Target, a PPC domain-containing protein from Bacillota: MKETRVQYATGEIGKTVAGRLLPGTDLITGIEEICKANDITYASIANCFGSFQEAAYMYLVPQEESVVGAGYGELFVADGPVEFLNGTGVVCQRDGDYDTHFHATMCDKEGKVFGGHMVKDKTPVLTTVDLVINEVKHVHMYRDYDKETELIQFNPKAKA

Starting minibinder: DNRAFVRYLYRHFGFPDEDAFLRNQFRAYLDRHGRDRDLSDRDRERAYRDFRERFLEEGYRIRR

Backbone model:
């Protein structure tokens, strides 16, 4: 018998935060600081867009030696101005700290669309990033090493 | 230097340590710049050490 291979935990939406990251604030640092200031441990990023001074990201490329046939390629930095067209992510915990998994679609100063897995500390806001953050309650939202994929993956768990 | 940022990267993406992450980046760099850089093992290790030093310098950037 074939089973649909899913992992989930059911929770509820807690508080909603509408916010704005100001010029110079790093994207992920800003999100995590908003969460910390509001006692939000786990969150969904409902809306997120704006502009960056520059943007740092990685994305998967073919890797035959990887168990899944792909792995992360080179770290890139896109020079600004960068339009931040949309993004979303999950604000999780790993080893007692925030670990946010966030993907973005962007375009450069020539209008070419690109994006990937955003990294912390190297993506300062140019004019604004407008966002809505929803707390996720009654579940644990972890990121942990996943043996099957040999990558760090989302690991939602029910609360006891 | 850039070690704190690299520590964040290798932990976030699940590499065992700094060296494992930087060897992944070196491989990706070589792939992007072509296979014409096939080197002896000794020359490849020297090139890796140079790449690693540059990557760990404050302000290192790989432009899109």
């Amino acid at each position: 018998m074939k089973e649909t291979r899913v992992q989930y935990a059911t929770g509820e939406i807690g508080k909603t935060v509408a916010g704005r990251l100001l010029p110079g604030t790093d994207l992920i640092t800003g999100i995590e600081e908003i969460c910390k200031a509001n006692d939000i441990t786990y969150a969904s990023i409902a809306n997120c867009f704006g502009s960056f001074q520059e943007a740092a990201y990685m994305y998967l490329v073919p890797q035959e030696e990887s168990v899944v046939g792909a792995g992360y390629g080179e770290l890139f930095v896109a020079d600004g101005p960068v339009e931040f067209l949309n993004g979303t992510g999950v604000v999780c915990q790993r080893d007692g700290d925030y670990d946010t998994h966030f993907h973005a679609t962007m375009c450069d100063k020539e209008g070419k669309v690109f994006g990937g897995h955003m990294v912390k500390d190297k993506t300062p806001v140019l004019t604004t990033v407008d966002l809505v953050i929803n707390e996720v309650k009654h579940v644990h939202m972890y990121r942990d090493y996943d043996k099957e994929t040999e990558l760090i993956q989302f690991n939602p768990k029910a609360k006891a | 230097d850039n070690r704190a940022f690299v520590r964040y990267l290798y932990r976030h993406f699940g590499f065992p340590d700094e060296d494992a992450f930087l060897r992944n980046q070196f491989r990706a760099y070589l792939d992007r710049h072509g296979r014409d850089r096939d080197l002896s093992d000794r020359d490849r290790e020297r090139a890796y050490r140079d790449f690693r030093e540059r990557f760990l310098e404050e302000g290192y950037r790989i432009r899109r």

The site spans several strands and their adjoining loops. The binder's first helix covers target Met58, Leu75, His117 and Val119, its second follows the target from Tyr72 to Phe76, and its tail lies along the strand bearing target Val77. Nothing here is measured: structures and outcomes alike are computed. Each mutant alters the working design, meaning the best binder so far.

Does F15Y+N24S hurt or help binding?

Neither, by prediction, so the starting design stays. Binder loop position 15 makes no lasting contact either way. In helix 2, the shorter serine gives up asparagine's hydrogen bond to the backbone of target Tyr72, a loss that new contacts elsewhere may offset.

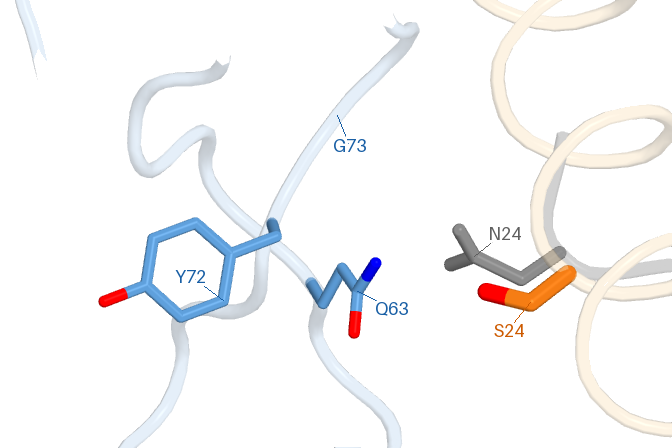
N24S, with the old side chain gray, the new one orange, and target Gln63, Tyr72 and Gly73 blue. Only one of the repeated predictions is pictured each time, with dashes for its possible hydrogen bonds; the discussion ignores those that don't recur across predictions.

Does F13Y+Q25F+Y29H+R32K bind more tightly than the working design?

No, it is predicted to bind far less tightly. Binder Tyr13 and His29 add hydrogen bonds, but Phe25 cannot reproduce glutamine's bonds to the backbone of target Gly73 and Leu75. Binder Lys32 also loses arginine's salt bridge to target Glu74. These helix 2 losses may outweigh the gains.

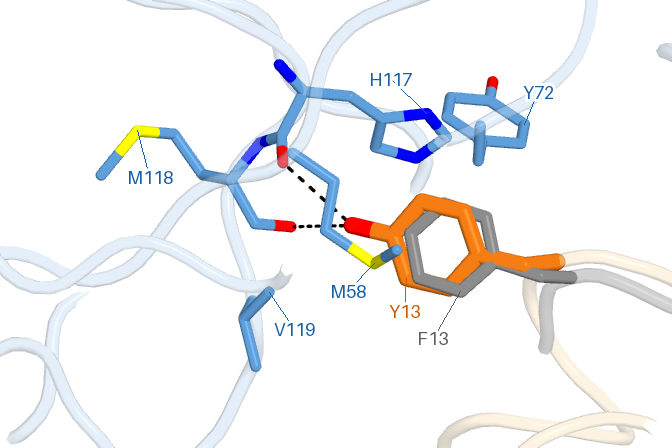
F13Y beside target Met58, Tyr72, His117, Met118 and Val119.

Would H33R+Y60P+R61N strengthen, weaken or preserve binding?

Strengthen it, by this prediction, and the mutant becomes the working design. Two idle binder positions engage: Arg33 takes over its neighbour's salt bridge to target Glu74, and Pro60 nestles against target Leu75, Phe76, Val77 and Lys122. Binder Asn61 trades salt bridges for a hydrogen bond to target Glu74 and backbone pairing with Val77. Proline's rigidity may help seat the tail, though no mutation is tested alone.

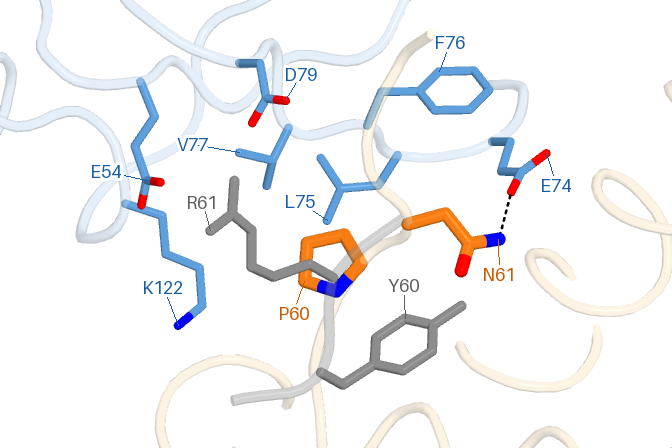
R61N+Y60P near target Glu74, Leu75, Phe76 and Val77.

Is F5L+R33K worse at binding than the working design?

Yes, it is predicted to be worse. Binder Phe5, in helix 1, touches target Leu75, Val119, Asp121 and Lys122, whereas the smaller leucine reaches only the last. Binder Lys33 keeps the charge but cedes the bridge with target Glu74 to binder Arg32. Either loss could matter.

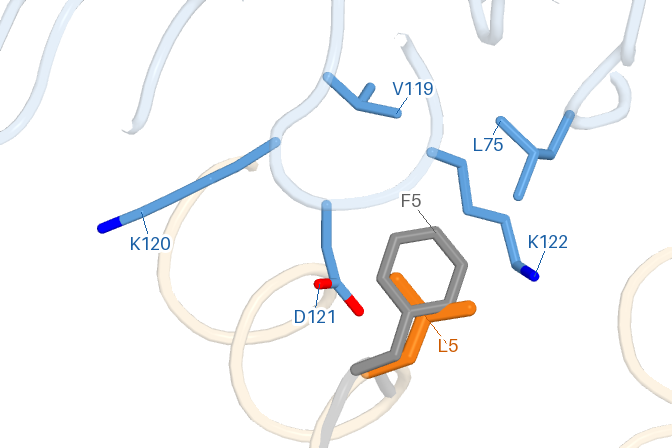
F5L beside target Leu75, Val119, Asp121 and Lys122.

What is the binding outcome of R11Q+R32Y?

Impaired binding, as modelled. Binder position 11 still bonds to target Arg94 through its backbone. Binder Tyr32 stays against target Phe76 but lacks arginine's hydrogen bond to target Tyr59, a possible cause of the decline.

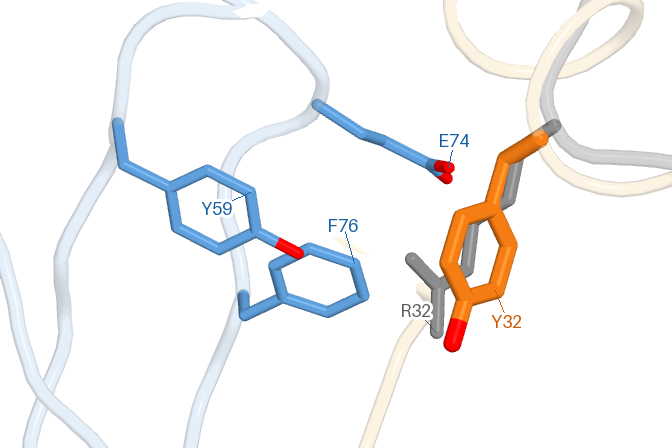
R32Y with target Tyr59, Glu74 and Phe76.

Does H12F+R63L help or hurt?

It hurts predicted binding badly, and the mutant cannot be placed reliably. In the working design, His12 hydrogen-bonds to target Asp99, His117 and Arg143, while the tail's Arg63 bonds to target Tyr57 and Asp108. Hydrophobic side chains cannot supply those polar links, which may explain the result.

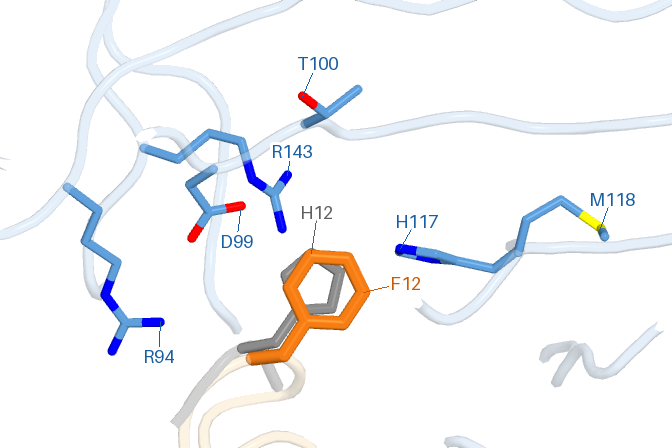
H12F near target Asp99, His117 and Arg143.

Does F5Y+R33H+R63Y hold the target more tightly?

No, far less tightly in the prediction. Binder Tyr5 gains a bond to the backbone of target Lys120 but leaves target Leu75 and Val119. Binder positions 33 and 63 lose their salt bridges to target Glu74 and Asp108, respectively. Reduced hydrophobic cover and charge pairing could both contribute.

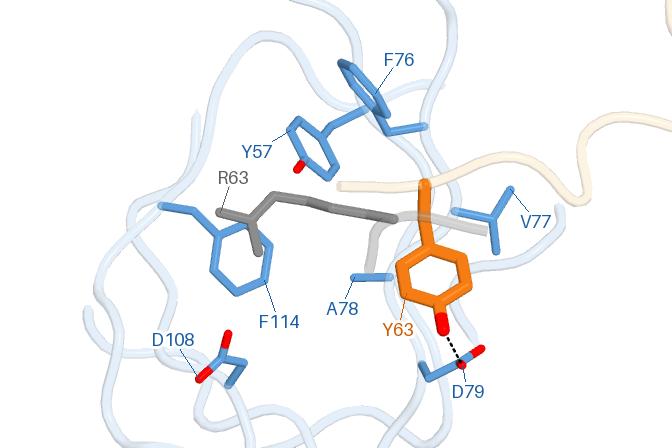
R63Y among target Tyr57, Phe76, Val77, Ala78 and Asp108.

Is Y8K+Y29M+R63K likely to strengthen, weaken or preserve binding?

Weaken it, by the computed estimate. Binder Lys8 pairs with target Asp121 but sacrifices the aromatic ring's packing against target Val119 and Lys120. Binder Met29 still touches target Glu74, while binder Lys63 loses the links to target Tyr57, Val77 and Asp108. The binder's Arg33 salt bridge also disappears.

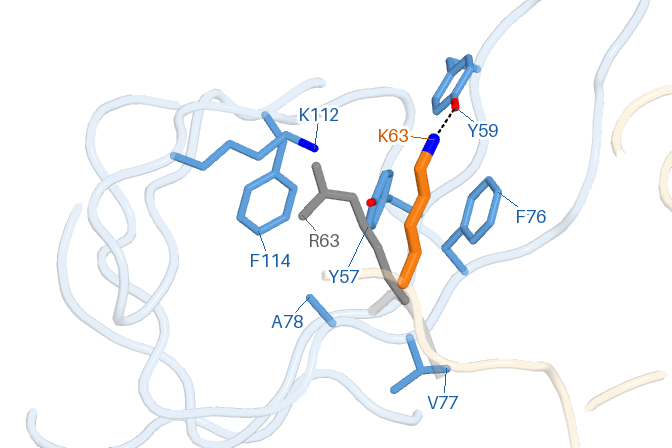
R63K near target Tyr57, Tyr59, Phe76 and Val77.

Is F5V+H12M+Q25I a poorer binder than the working design?

Yes, far poorer by prediction, with no trustworthy bound arrangement. The mutations remove the binder's ring at position 5 and the hydrogen-bonding side chains at 12 and 25. Both contacting helices plausibly suffer, but the new contacts are unknown.

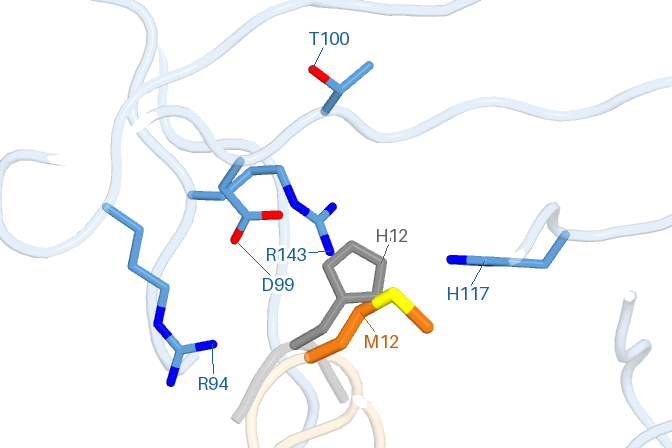
H12M with target Arg94, Asp99, His117 and Arg143.

How does binding fare with F5W+D31R?

It is predicted to improve, and both mutations join the working design. Binder Trp5 no longer touches target Val119 but, unlike tyrosine earlier, retains target Leu75 while bonding to the backbone of Lys120. In helix 2, Arg31 replaces an unengaged aspartate and forms a salt bridge with target Glu65. Either the larger ring or the complementary charge could be responsible.

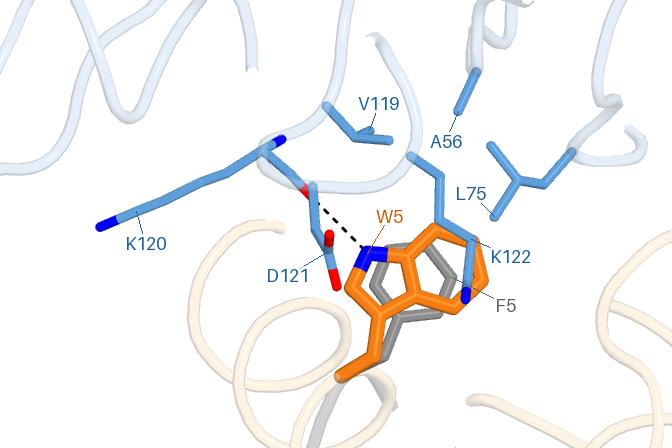
F5W beside target Leu75, Lys120, Asp121 and Lys122.

Does F13V+F55P+P60A+R64Y hurt or help binding?

It is expected to hurt greatly, and no dependable placement emerges. The binder loses the Phe13 ring that meets target Met58 and Tyr72, the proline lying against the target strand, and the Arg64 charge that pairs with target Asp79. Proline at 55 may also disrupt helix 3.

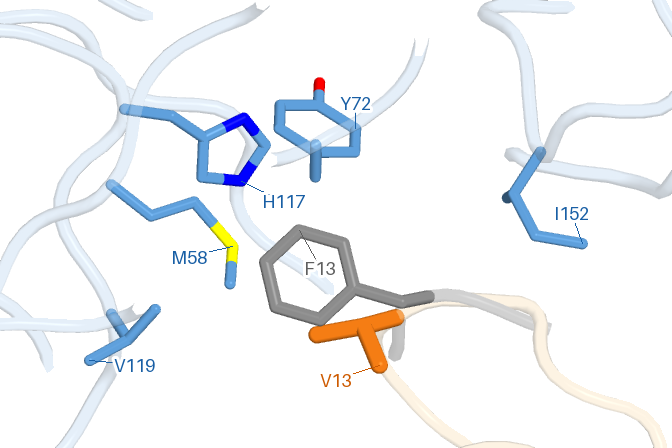
F13V, with the mutant overlaid on the earlier design's pose, near target Met58, Tyr72, His117 and Val119.

Does N2E+R11S+R31M+R63M bind more tightly than the working design?

No, less tightly, as computed. Binder Glu2 gains a salt bridge to target Lys122, and binder Ser11 keeps its backbone bond. However, neutral Met31 forfeits the bridge to target Glu65, and the tail's Met63 touches target Glu74 instead of pairing with Val77 and Asp79. The new bridge apparently cannot compensate.

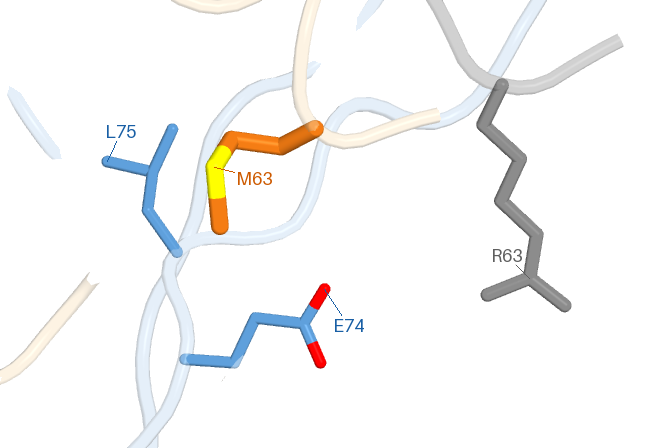
R63M, with the old binder overlaid on the new pose, beside target Glu74 and Leu75.

Would R33H+P60Y+I62R strengthen, weaken or preserve binding?

Weaken it, according to the prediction. Binder Arg62 gains salt bridges to target Glu54 and Asp79, yet binder Tyr60 loses proline's contact with target Leu75 and Phe76. Binder His33 also lets go of target Glu74. Well-placed contacts seem to matter more than extra charge on the tail.

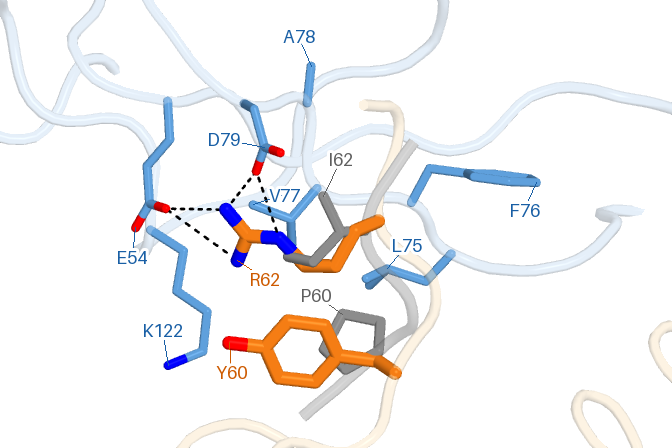
I62R+P60Y near target Glu54, Leu75, Val77 and Asp79.

Is R11E+F13V+R33Y+N61K worse at binding than the working design?

Yes, it is modelled as worse. In helix 1, Glu11 loses the bond to target Arg94, and the small Val13 packs only against target Tyr72, though its backbone bonds to target Ile152. Binder positions 33 and 61 both release target Glu74, so the cost may be spread out.

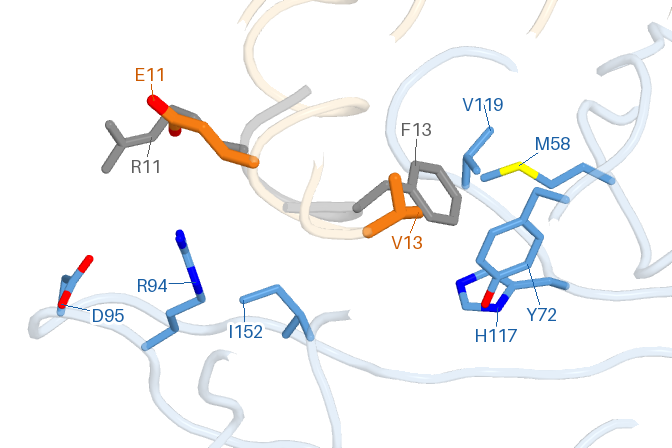
F13V+R11E among target Met58, Tyr72, Arg94 and Ile152.

What happens to binding with F13L+F55W+I62A+R63F?

Predicted binding improves, making this the working design. Binder Leu13 retains target Met58 and Tyr72 but not His117 or Val119. In helix 3, the larger Trp55 rests on target Leu75, which phenylalanine only grazes. Binder Asn24 bonds to target Tyr72, and binder Arg32 joins Arg33 in pairing with target Glu74. Yet tail positions 62 and 63 disengage, so the contacts only partly explain the gain.

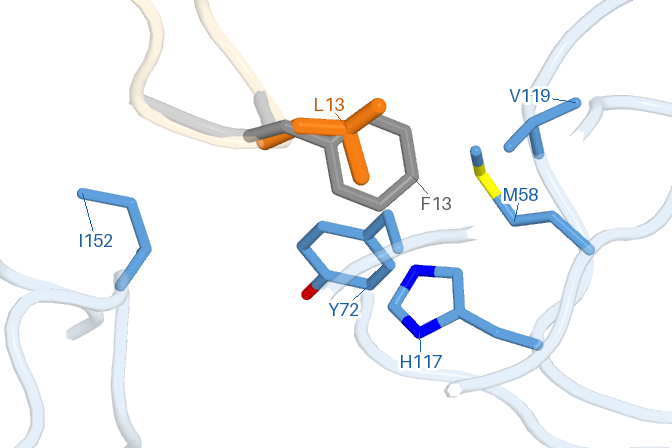
F13L beside target Met58, Tyr72, His117 and Val119.

Does L9D+Q25H+R31Y+N61Y help or hurt?

It hurts sharply in the prediction. Binder Asp9 abandons leucine's contact with target Leu75 and Val119, a hydrophobic patch probably ill suited to a charge. Binder His25 keeps the bond to target Leu75 but not Gly73, and binder Tyr31 loses the bridge to target Glu65. Binder Tyr61 bonds to target Glu54 in place of the Val77 backbone.

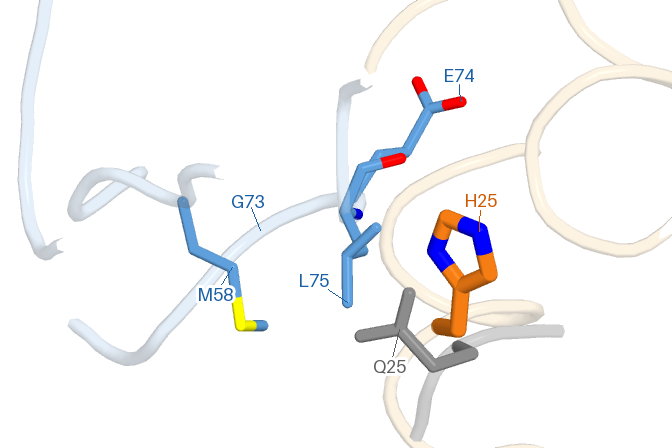
Q25H with target Met58, Gly73, Glu74 and Leu75.

The best design overall carries H33R+Y60P+R61N, F5W+D31R and F13L+F55W+I62A+R63F. Its interface is modelled with confidence, and it is predicted to bind far better than the starting design.

Final sequence: DNRAWVRYLYRHLGFPDEDAFLRNQFRAYLRRRGRDRDLSDRDRERAYRDFRERWLEEGPNAFR

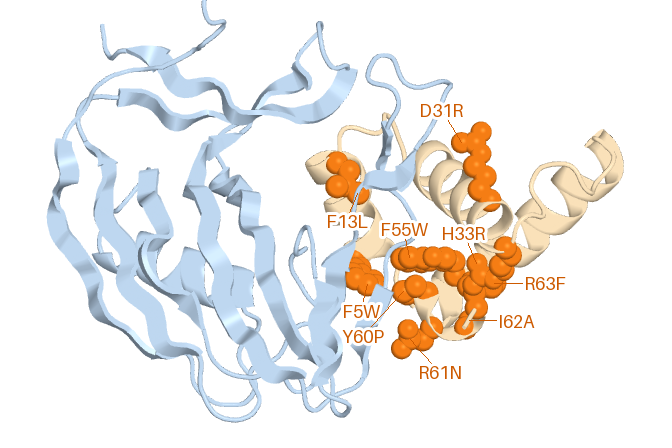
The final complex, with the target pale blue, the binder pale orange and side chains that differ from the start as orange spheres.

What does this target want from a binder?

Because the mutations come in groups, each position's role is inferred. The predictions favor hydrophobic cover over target Leu75, Val119, Met58 and Tyr72, supplied by binder Trp5, Tyr8, Leu9, Leu13, Trp55 and Pro60. They also favor precise hydrogen bonding: binder His12 to target Asp99 and His117, and binder Gln25 and Asn61 to exposed target backbone. Along helix 2, arginines at 27, 31, 32 and 33 complement target Glu65 and Glu74. Binder positions 62 and 63 can do without contacts.

The predictions disfavor mutants that shrink binder position 5, reduce 13 to valine, put a charge at 8 or 9, make 12 or 25 hydrophobic, replace Pro60, or remove the arginines at 31 to 33.